# Nanobody edits against a Rhodospirillales response regulator receiver domain

The target was the response regulator receiver domain-containing protein from Rhodospirillales bacterium URHD0017.

Target sequence: MTGTRVLVVEDESLLAETLCDLMRDGGCEPVGPAATVAEALRLIEQGGIDVALLDIRLKQETSFAVAYALRQRGIPWLFLTSYAQHQLPDDLGDALLVEKPFSPPALIETVRRLAEGLPCQSSVASRT

Starting nanobody, numbered sequentially like the target: EVQLVESGGGLVQPGGSLRLSCAASGFLLMYFDMSWVRQAPGKGLEWVSYIDSVDGSTNYADSVKGRFTISRDNSKNTLYLQMNSLRAEDTASYYCARVSYYNGRFTVWGQGTLVTVSS

A model of the two together, with the target as the first chain:
């Protein structure tokens, strides 16, 4: 299946595999998953990424360096976060945030809209 | 590897109870809609029950409503079917299945567990 190529950056292997499955189920092609910033940057250098899903917290680091690399290349991304009010660097303060646990249909639609350059809004605590 | 493994089937008398388990591996169960489906010997597949991943709502086939309960335990990554007041017509192989958000079809199936309801 040829579809939107979605980089998945997540260090928890079961969640990473789940995200890849959800992207496939939504008609996308997952890239990675990458568990580290170094691995994610390597995949970005190879090209062919349309959109990225970044868990903010990885095992020993944050994914902010990946976000900067994506911005430099004009590749849209969203952050997955366990916190409703995560502190972002000032120049990433307008980044799209999706709180875990997320709604799978909503995540899939958000990824599609990002890849197509359509308007998106942060999905913070969408079930409250 | 994505896998579903059913267990808990067996021989039970009419009016008895069983609890079926479905252990998921390779994905987080909480992010997928799930169903139980059964197949009686020599018959086609019959949908039994469904649980929605987003709001946890459940639905049941009329033939089992009030007797069967679908549930899940996300900490154990396991789906359950509690079957009470069993009848001979409940004799079947029971499968858990993962539902696609893309087309509503079942994308992952277990191998099934046999339930026999007999005197």
């Amino acid at each position: 299946m040829t579809g939107t190529r979605v980089l998945v950056v997540e260090d928890e292997s079961l969640l990473a595999e789940t995200l890849c499955d959800l992207m496939r189920d939504g008609g996308c092609e997952p890239v990675g998953p990458a568990a580290t910033v170094a691995e994610a940057l390597r995949l970005i250098e190879q090209g062919g990424i349309d959109v990225a899903l970044l868990d903010i917290r990885l095992k020993q680091e944050t994914s902010f360096a990946v976000a900067y690399a994506l911005r430099q290349r004009g590749i849209p991304w969203l952050f997955l976060t366990s916190y409703a009010q995560h502190q972002l660097p000032d120049d990433l303060g307008d980044a799209l945030l999706v709180e875990k646990p997320f709604s799978p249909p909503a995540l899939i639609e958000t990824v599609r809209r990002l890849a197509e350059g359509l308007p998106c809004q942060s999905s913070v605590a969408s079930r409250t | 590897e994505v896998q579903l493994v059913e267990s808990g089937g067996g021989l039970v008398q009419p009016g008895g109870s069983l609890r079926l388990s479905c252990a998921a591996s390779g994905f987080l169960l909480m992010y997928f809609d799930m169903s139980w489906v059964r197949q009686a010997p020599g018959k086609g597949l019959e949908w039994v029950s469904y649980i929605d991943s987003v709001d946890g709502s459940t639905n049941y086939a009329d033939s089992v409503k009030g007797r069967f309960t679908i549930s899940r335990d996300n900490s154990k990554n396991t789906l359950y079917l509690q079957m009470n007041s069993l009848r001979a017509e409940d004799t079947a192989s029971y499968y858990c299945a993962r539902v696609s958000y893309y087309n509503g079809r079942f994308t992952v199936w277990g191998q099934g567990t046999l339930v026999t309801v007999s005197s």

All structures and all gains, losses and ties in binding were computed, not measured.

## Step 1: S to Y at position 100, Y to E at position 101

In the binder's CDR3, S100 hydrogen-bonded to target D25, while Y101 packed against target L22, P104, P105 and I108 and made a backbone hydrogen bond to D25. For target binding, the pair presumably made the binder far inferior to the parent sequence. No reliable pose emerged. Placing a carboxylate on a hydrophobic patch may have been costly, but neither edit was tested alone.

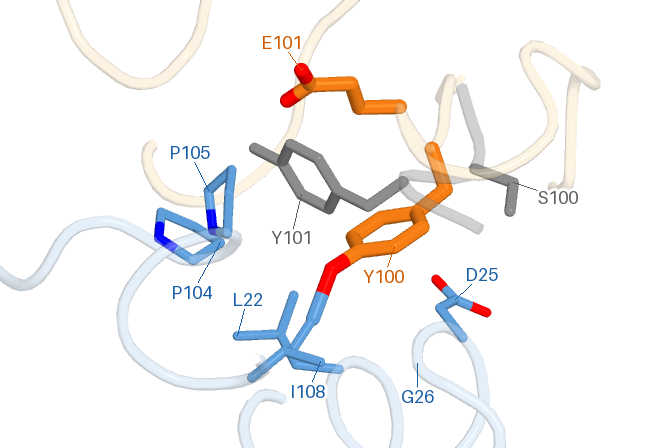
S100Y and Y101E near target L22, D25, P104, P105 and I108, with old side chains gray, new ones orange and target residues blue. Throughout, dashed lines are the polar contacts of just the one model drawn; a bond that most other predictions lack is treated as absent in the text.

## Step 2: V to Y at position 54

Binder V54, in CDR2, rested against target P105. With this edit included, the binder was predicted to track the parent sequence closely. The tyrosine lay against target F102 and S103 instead, apparently trading one contact for others of similar worth. Valine was retained.

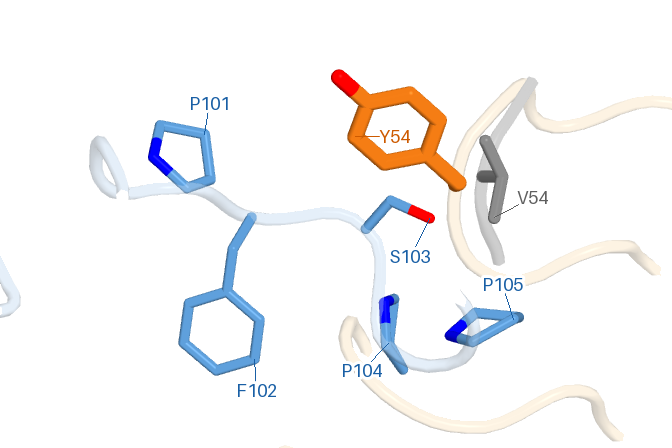
V54Y beside target P101, F102, S103, P104 and P105.

## Step 3: S to L at position 53

Binder S53, also in CDR2, only grazed target P104. In the model, the variant looked like a worse binder than the parent sequence and was discarded. Leucine did pack against P104, so the contacts did not explain the loss.

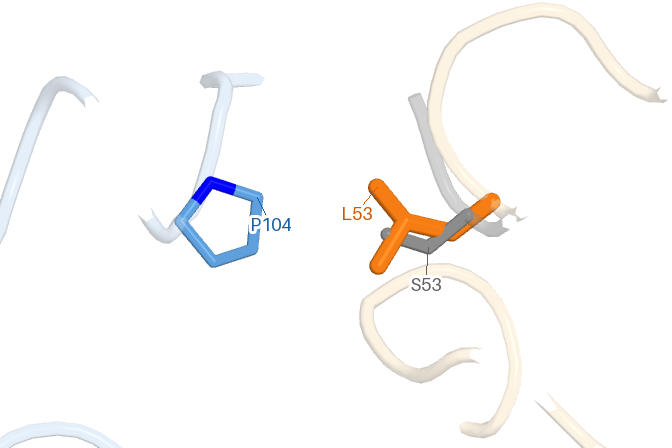
S53L beside target P104.

## Step 4: G to R at position 26

Binder G26, in CDR1, lay at the fringe of target L14, E17 and D21. Following the edit, predicted binding was about as strong as before. Arginine formed a salt bridge with E17, but an exposed ion pair may barely repay the cost of displacing water. Glycine stayed.

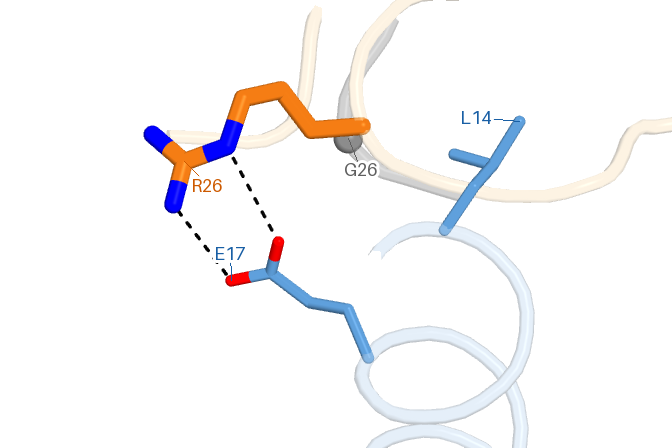
G26R beside target L14 and E17.

## Step 5: Y to H at position 31, Y to T at position 101

Binder Y31, in CDR1, contacted target T18, P101, F102 and P104, and binder Y101 covered the patch around target L22 and P105. The prediction flagged a possible large affinity loss. The variant could not be placed with confidence. Shrinking both tyrosines probably removed too much packing surface, although their shares could not be separated.

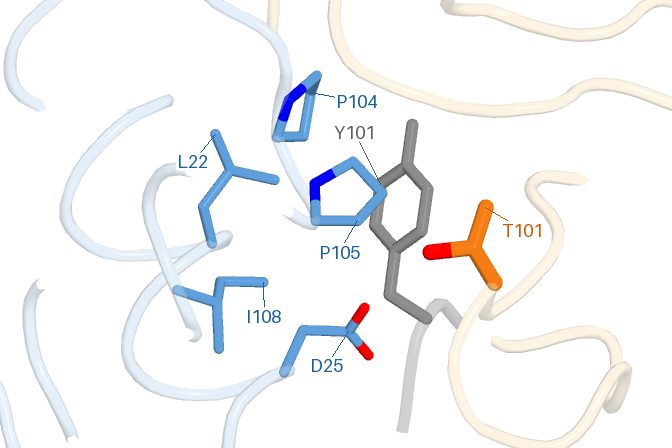
Y101T, with the variant laid onto the earlier design's pose, near target L22, D25, P104, P105 and I108.

## Step 6: F to Y at position 32

Binder F32, in CDR1, packed against target L22. The edit was expected to improve binding, and the variant became the parent sequence. Y32 packed against target D21, L22 and D25 and hydrogen-bonded to the backbone of D21 and L22 and to D25, while binder S100 lost its bond to D25. The hydroxyl probably let one residue serve both the greasy and the polar parts of this helix.

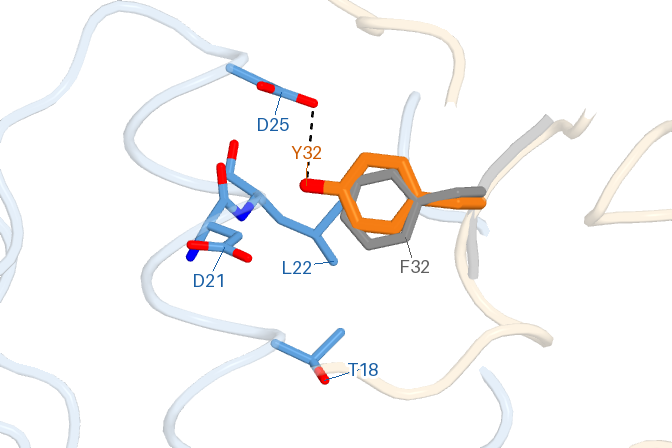
F32Y beside target T18, D21, L22 and D25.

## Step 7: F to Y at position 27, M to E at position 30

In CDR1, binder F27 brushed target L14, T18 and D21, and binder M30 packed against target P101. In terms of binding, the pair presumably left the binder on par with the parent sequence, and it was not kept. Y27 remained peripheral, E30 scarcely reached P101, and binder L28 lost its packing on T18. The edits could have been individually neutral or have offset each other.

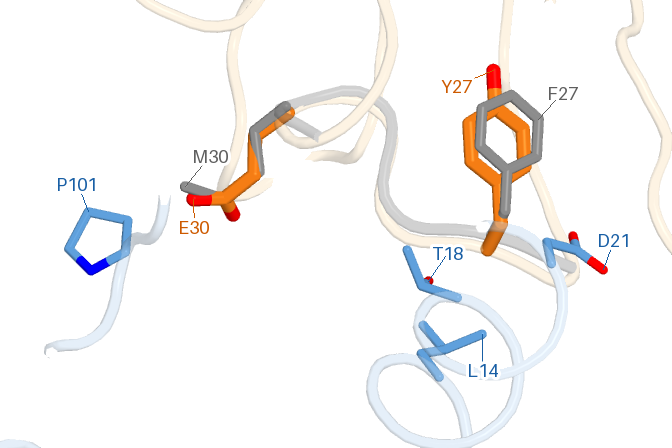
F27Y and M30E near target L14, T18, D21 and P101.

## Step 8: L to N at position 28

Binder L28, in CDR1, packed against target L14, L15 and T18, with a backbone hydrogen bond to T18. As long as it carried this edit, the binder was predicted to underperform the parent sequence by a wide margin. Asparagine added a hydrogen bond to T18 but lost L15. A polar amide was probably a poor substitute for hydrophobic contact with the two target leucines, and L28 stayed.

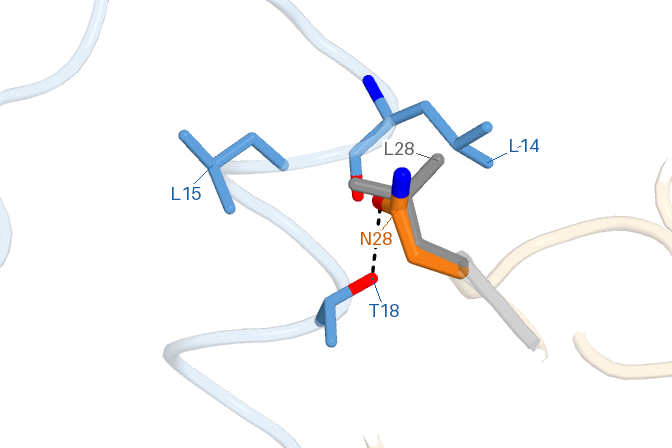
L28N beside target L14, L15 and T18.

## Step 9: F to Y at position 27, D to P at position 33

Binder F27 lightly touched target L14, T18 and D21, whereas binder D33, also in CDR1, had no lasting target contact. The modelled variant looked like a better binder and became the parent sequence. Neither position gained contacts. Elsewhere, binder Y101 gained packing on target D25 and lost I108, and binder L28 lost packing on T18. Proline may have stiffened the loop, but the contacts gave no clear explanation or way to divide the credit.

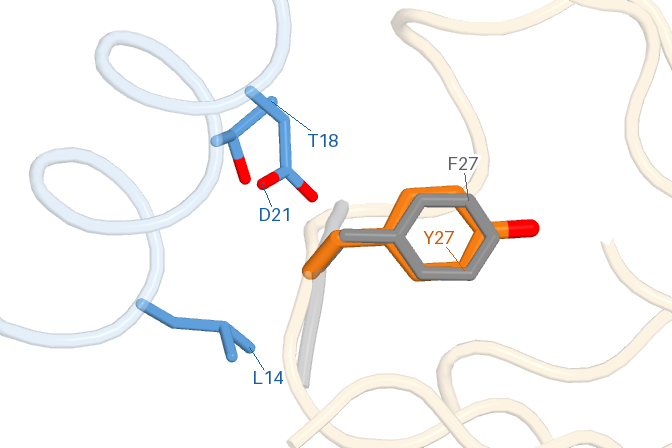
F27Y beside target L14, T18 and D21.

## Step 10: Y to L at position 27

Binder Y27 skimmed target L14, T18 and D21. Following the edit, the binder was predicted to bind far more weakly, so tyrosine stayed. Leucine no longer reached D21. Binder Y32 lost its hydrogen bonds to D25 and the target backbone, gaining a different one to D21, and binder S100 bonded to D25 again. Position 27 thus seemed to act indirectly, perhaps by shaping CDR1.

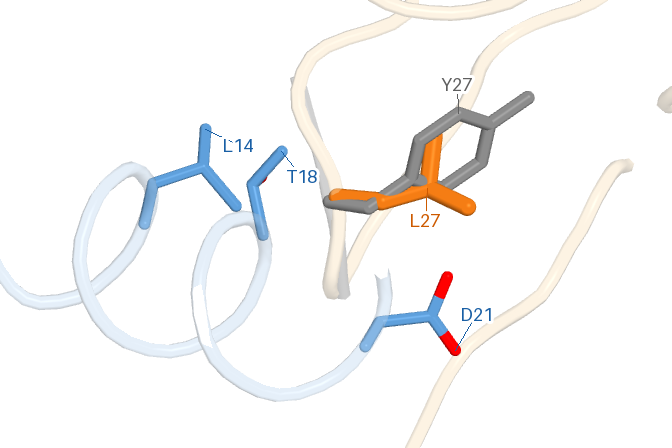
Y27L beside target L14, T18 and D21.

## Step 11: L to K at position 28, Y to L at position 101

Binder L28 packed against target L14 and L15, and binder Y101 against target L22, D25, P104 and P105. The pair was flagged for a possible large loss of computed affinity and was dropped. K28 kept the leucine's contacts and added a salt bridge with target E12, but L101 held only P104 and lost the backbone hydrogen bond to D25. That shrunken footprint was a plausible, though not isolated, cause.

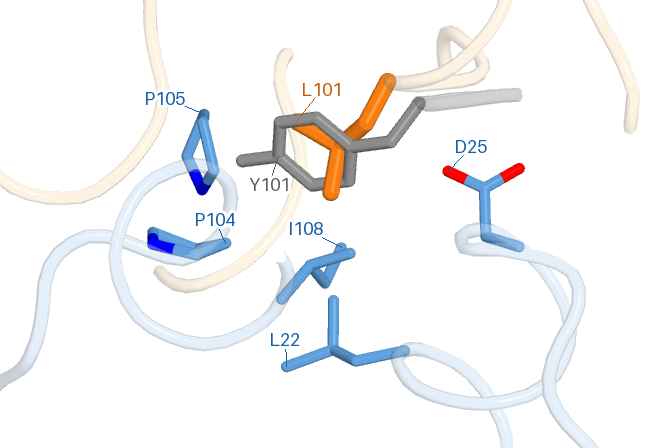
Y101L near target L22, D25, P104, P105 and I108.

## Step 12: Y to F at position 27

Binder Y27 had only glancing contact with target L14, T18 and D21. This reversion was expected to weaken binding and was not adopted. Phenylalanine made the same faint contacts, leaving the mechanism unexplained. The comparison nevertheless indicated that, with binder P33 present, the hydroxyl contributed to the gain in step 9.

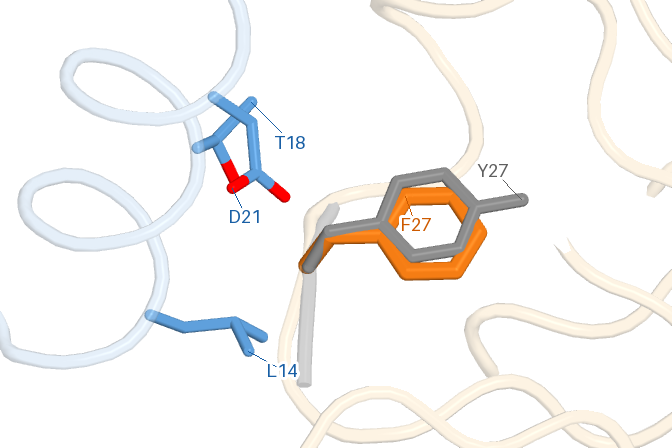
Y27F beside target L14, T18 and D21.

## Step 13: Y to F at position 32

Binder Y32 packed against and hydrogen-bonded to target D21, L22 and D25. For target binding, the reversion presumably made the binder inferior to the parent sequence, which was retained. F32 kept the packing but none of the hydrogen bonds, and binder Y101 slipped off L22 and the packing contact with D25. Binder S100 regained its bond to D25, apparently without compensating. As in step 6, the hydroxyl seemed to matter.

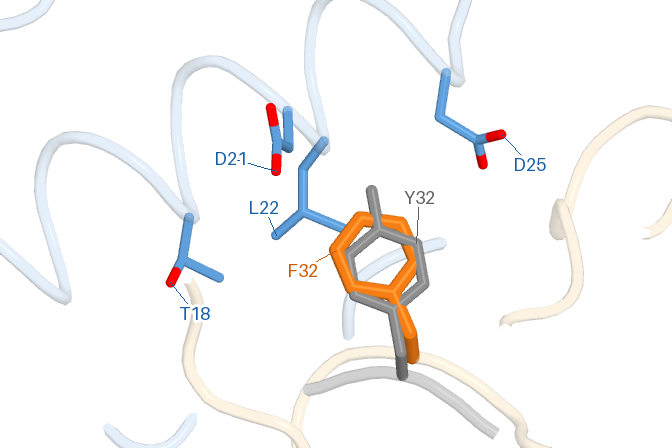
Y32F beside target T18, D21, L22 and D25.

## Step 14: Y to E at position 101, Y to L at position 102

Binder Y101 spanned target L22, D25, P104 and P105, and its CDR3 neighbor Y102 leaned on D25. With both edits included, the binder was predicted to underperform the parent sequence, and neither was kept. L102 still met D25, and binder S53 and V54 gained contact with P104, but E101 held only the two prolines. Lost packing and a negative charge near D25 may have been responsible, although the leucine could also have contributed.

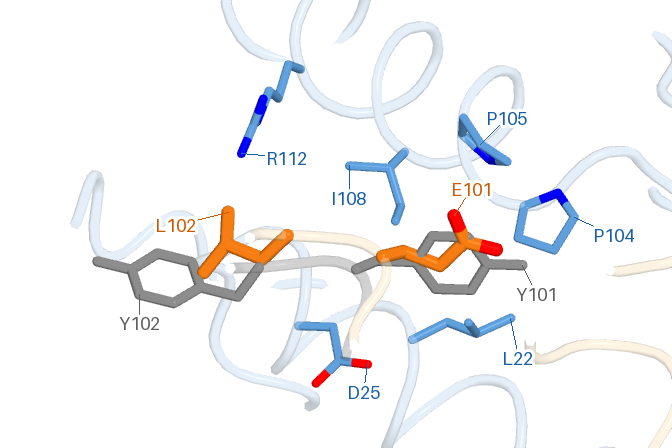
Y101E and Y102L near target L22, D25, P104, P105, I108 and R112.

## Step 15: Y to V at position 27

Binder Y27 sat at the margin of target L14, T18 and D21. The variant looked like a worse binder in the model and was set aside. Valine packed against D21, yet binder Y32 lost its packing there and both hydrogen bonds to the target backbone. Much as with leucine, a smaller residue at position 27 appeared to unsettle Y32.

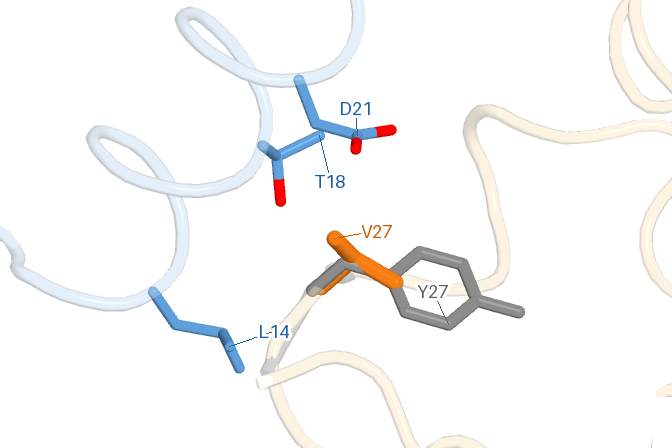
Y27V beside target L14, T18 and D21.

## Step 16: Y to W at position 27, L to Y at position 28

Binder Y27 grazed target L14, T18 and D21, while binder L28 sat against L14 and L15. Following these edits, predicted binding was weaker, and the parent sequence stood. W27 no longer reached D21. Y28 kept the leucine's contacts and added packing and a hydrogen bond with target E12, while binder Y101 lost packing on D25. The bulkier rings may have shifted the fit, but neither could be singled out.

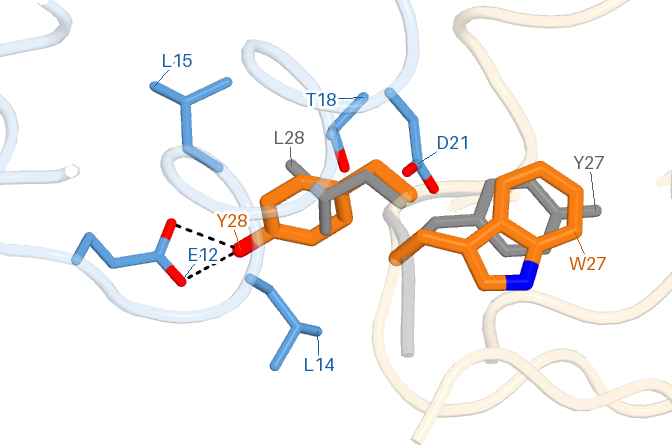
Y27W and L28Y near target E12, L14, L15, T18 and D21.

## Step 17: Y to F at position 101

Binder Y101 packed against target L22, D25, P104 and P105. The prediction flagged a possible affinity loss, and tyrosine was retained. F101 preserved most contacts, including the backbone hydrogen bond, but stopped packing against D25, and binder Y32 lost its hydrogen bond to that residue. The hydroxyl may have helped seat the ring so that both tyrosines could engage D25.

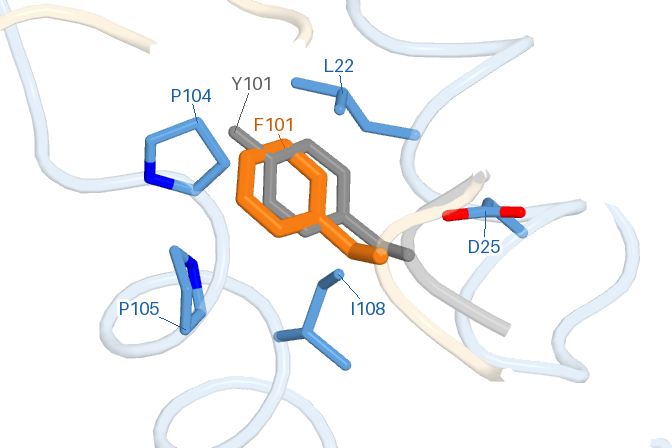
Y101F near target L22, D25, P104, P105 and I108.

## Step 18: Y to K at position 102, F to R at position 106

In CDR3, binder Y102 packed against target D25, and binder F106 had no persistent target contact. The pair was expected to improve binding and was carried forward. K102 still packed against D25, R106 made no steady contact, and binder Y27 gained packing on target T18. Added positive charge may have suited this acidic surface, but no new salt bridge appeared and neither edit was isolated.

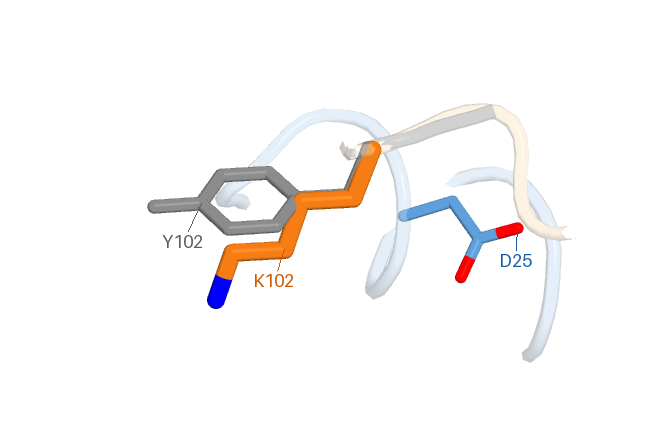
Y102K beside target D25.

## The resulting design

The best design came from step 18. It carried F27Y, F32Y, D33P, Y102K and F106R, had a confidently modelled interface, and was predicted to bind far better than the starting nanobody.

Final sequence: EVQLVESGGGLVQPGGSLRLSCAASGYLLMYYPMSWVRQAPGKGLEWVSYIDSVDGSTNYADSVKGRFTISRDNSKNTLYLQMNSLRAEDTASYYCARVSYKNGRRTVWGQGTLVTVSS

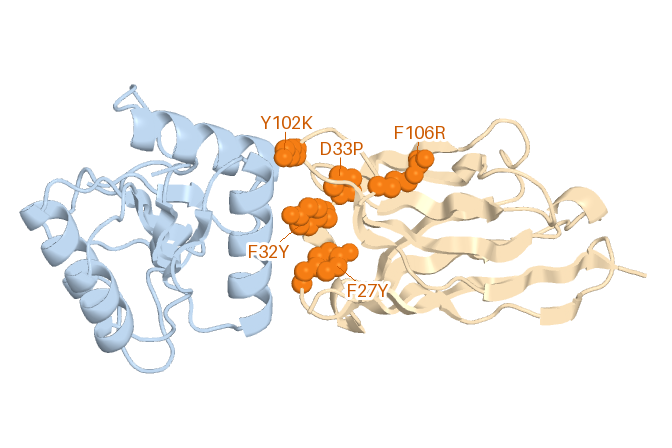
The whole final complex, with the target pale blue, the binder pale orange and side chains that differ from the start as orange spheres.

## What the target wants from a binder

The predictions favored hydrophobic packing combined with well-placed hydroxyls. Binder position 28 suited leucine, against target L14 and L15. Position 32 suited tyrosine, hydrogen-bonded to the helix at target D21, L22 and D25. Position 101 also suited tyrosine, spanning target L22, D25, P104, P105 and I108. Binder M30 and Y31 covered the loop around target P101, and binder R98 formed a salt bridge with target D21, although none of these three was varied alone.

Tyrosine was also preferred at binder position 27 despite its light contact. P33, K102 and R106 were favored only as members of paired edits.

The predictions argued against a polar amide at binder position 28, leucine at 53, smaller residues at 27, and removing the hydroxyl at 27, 32 or 101. Every variant that replaced Y101 fared worse. Extra contacts at the rim, including those to target E12 and E17, never came with a predicted gain, so the calculations favored preserving the central packing and the hydrogen bonds around target D25 over extending the interface.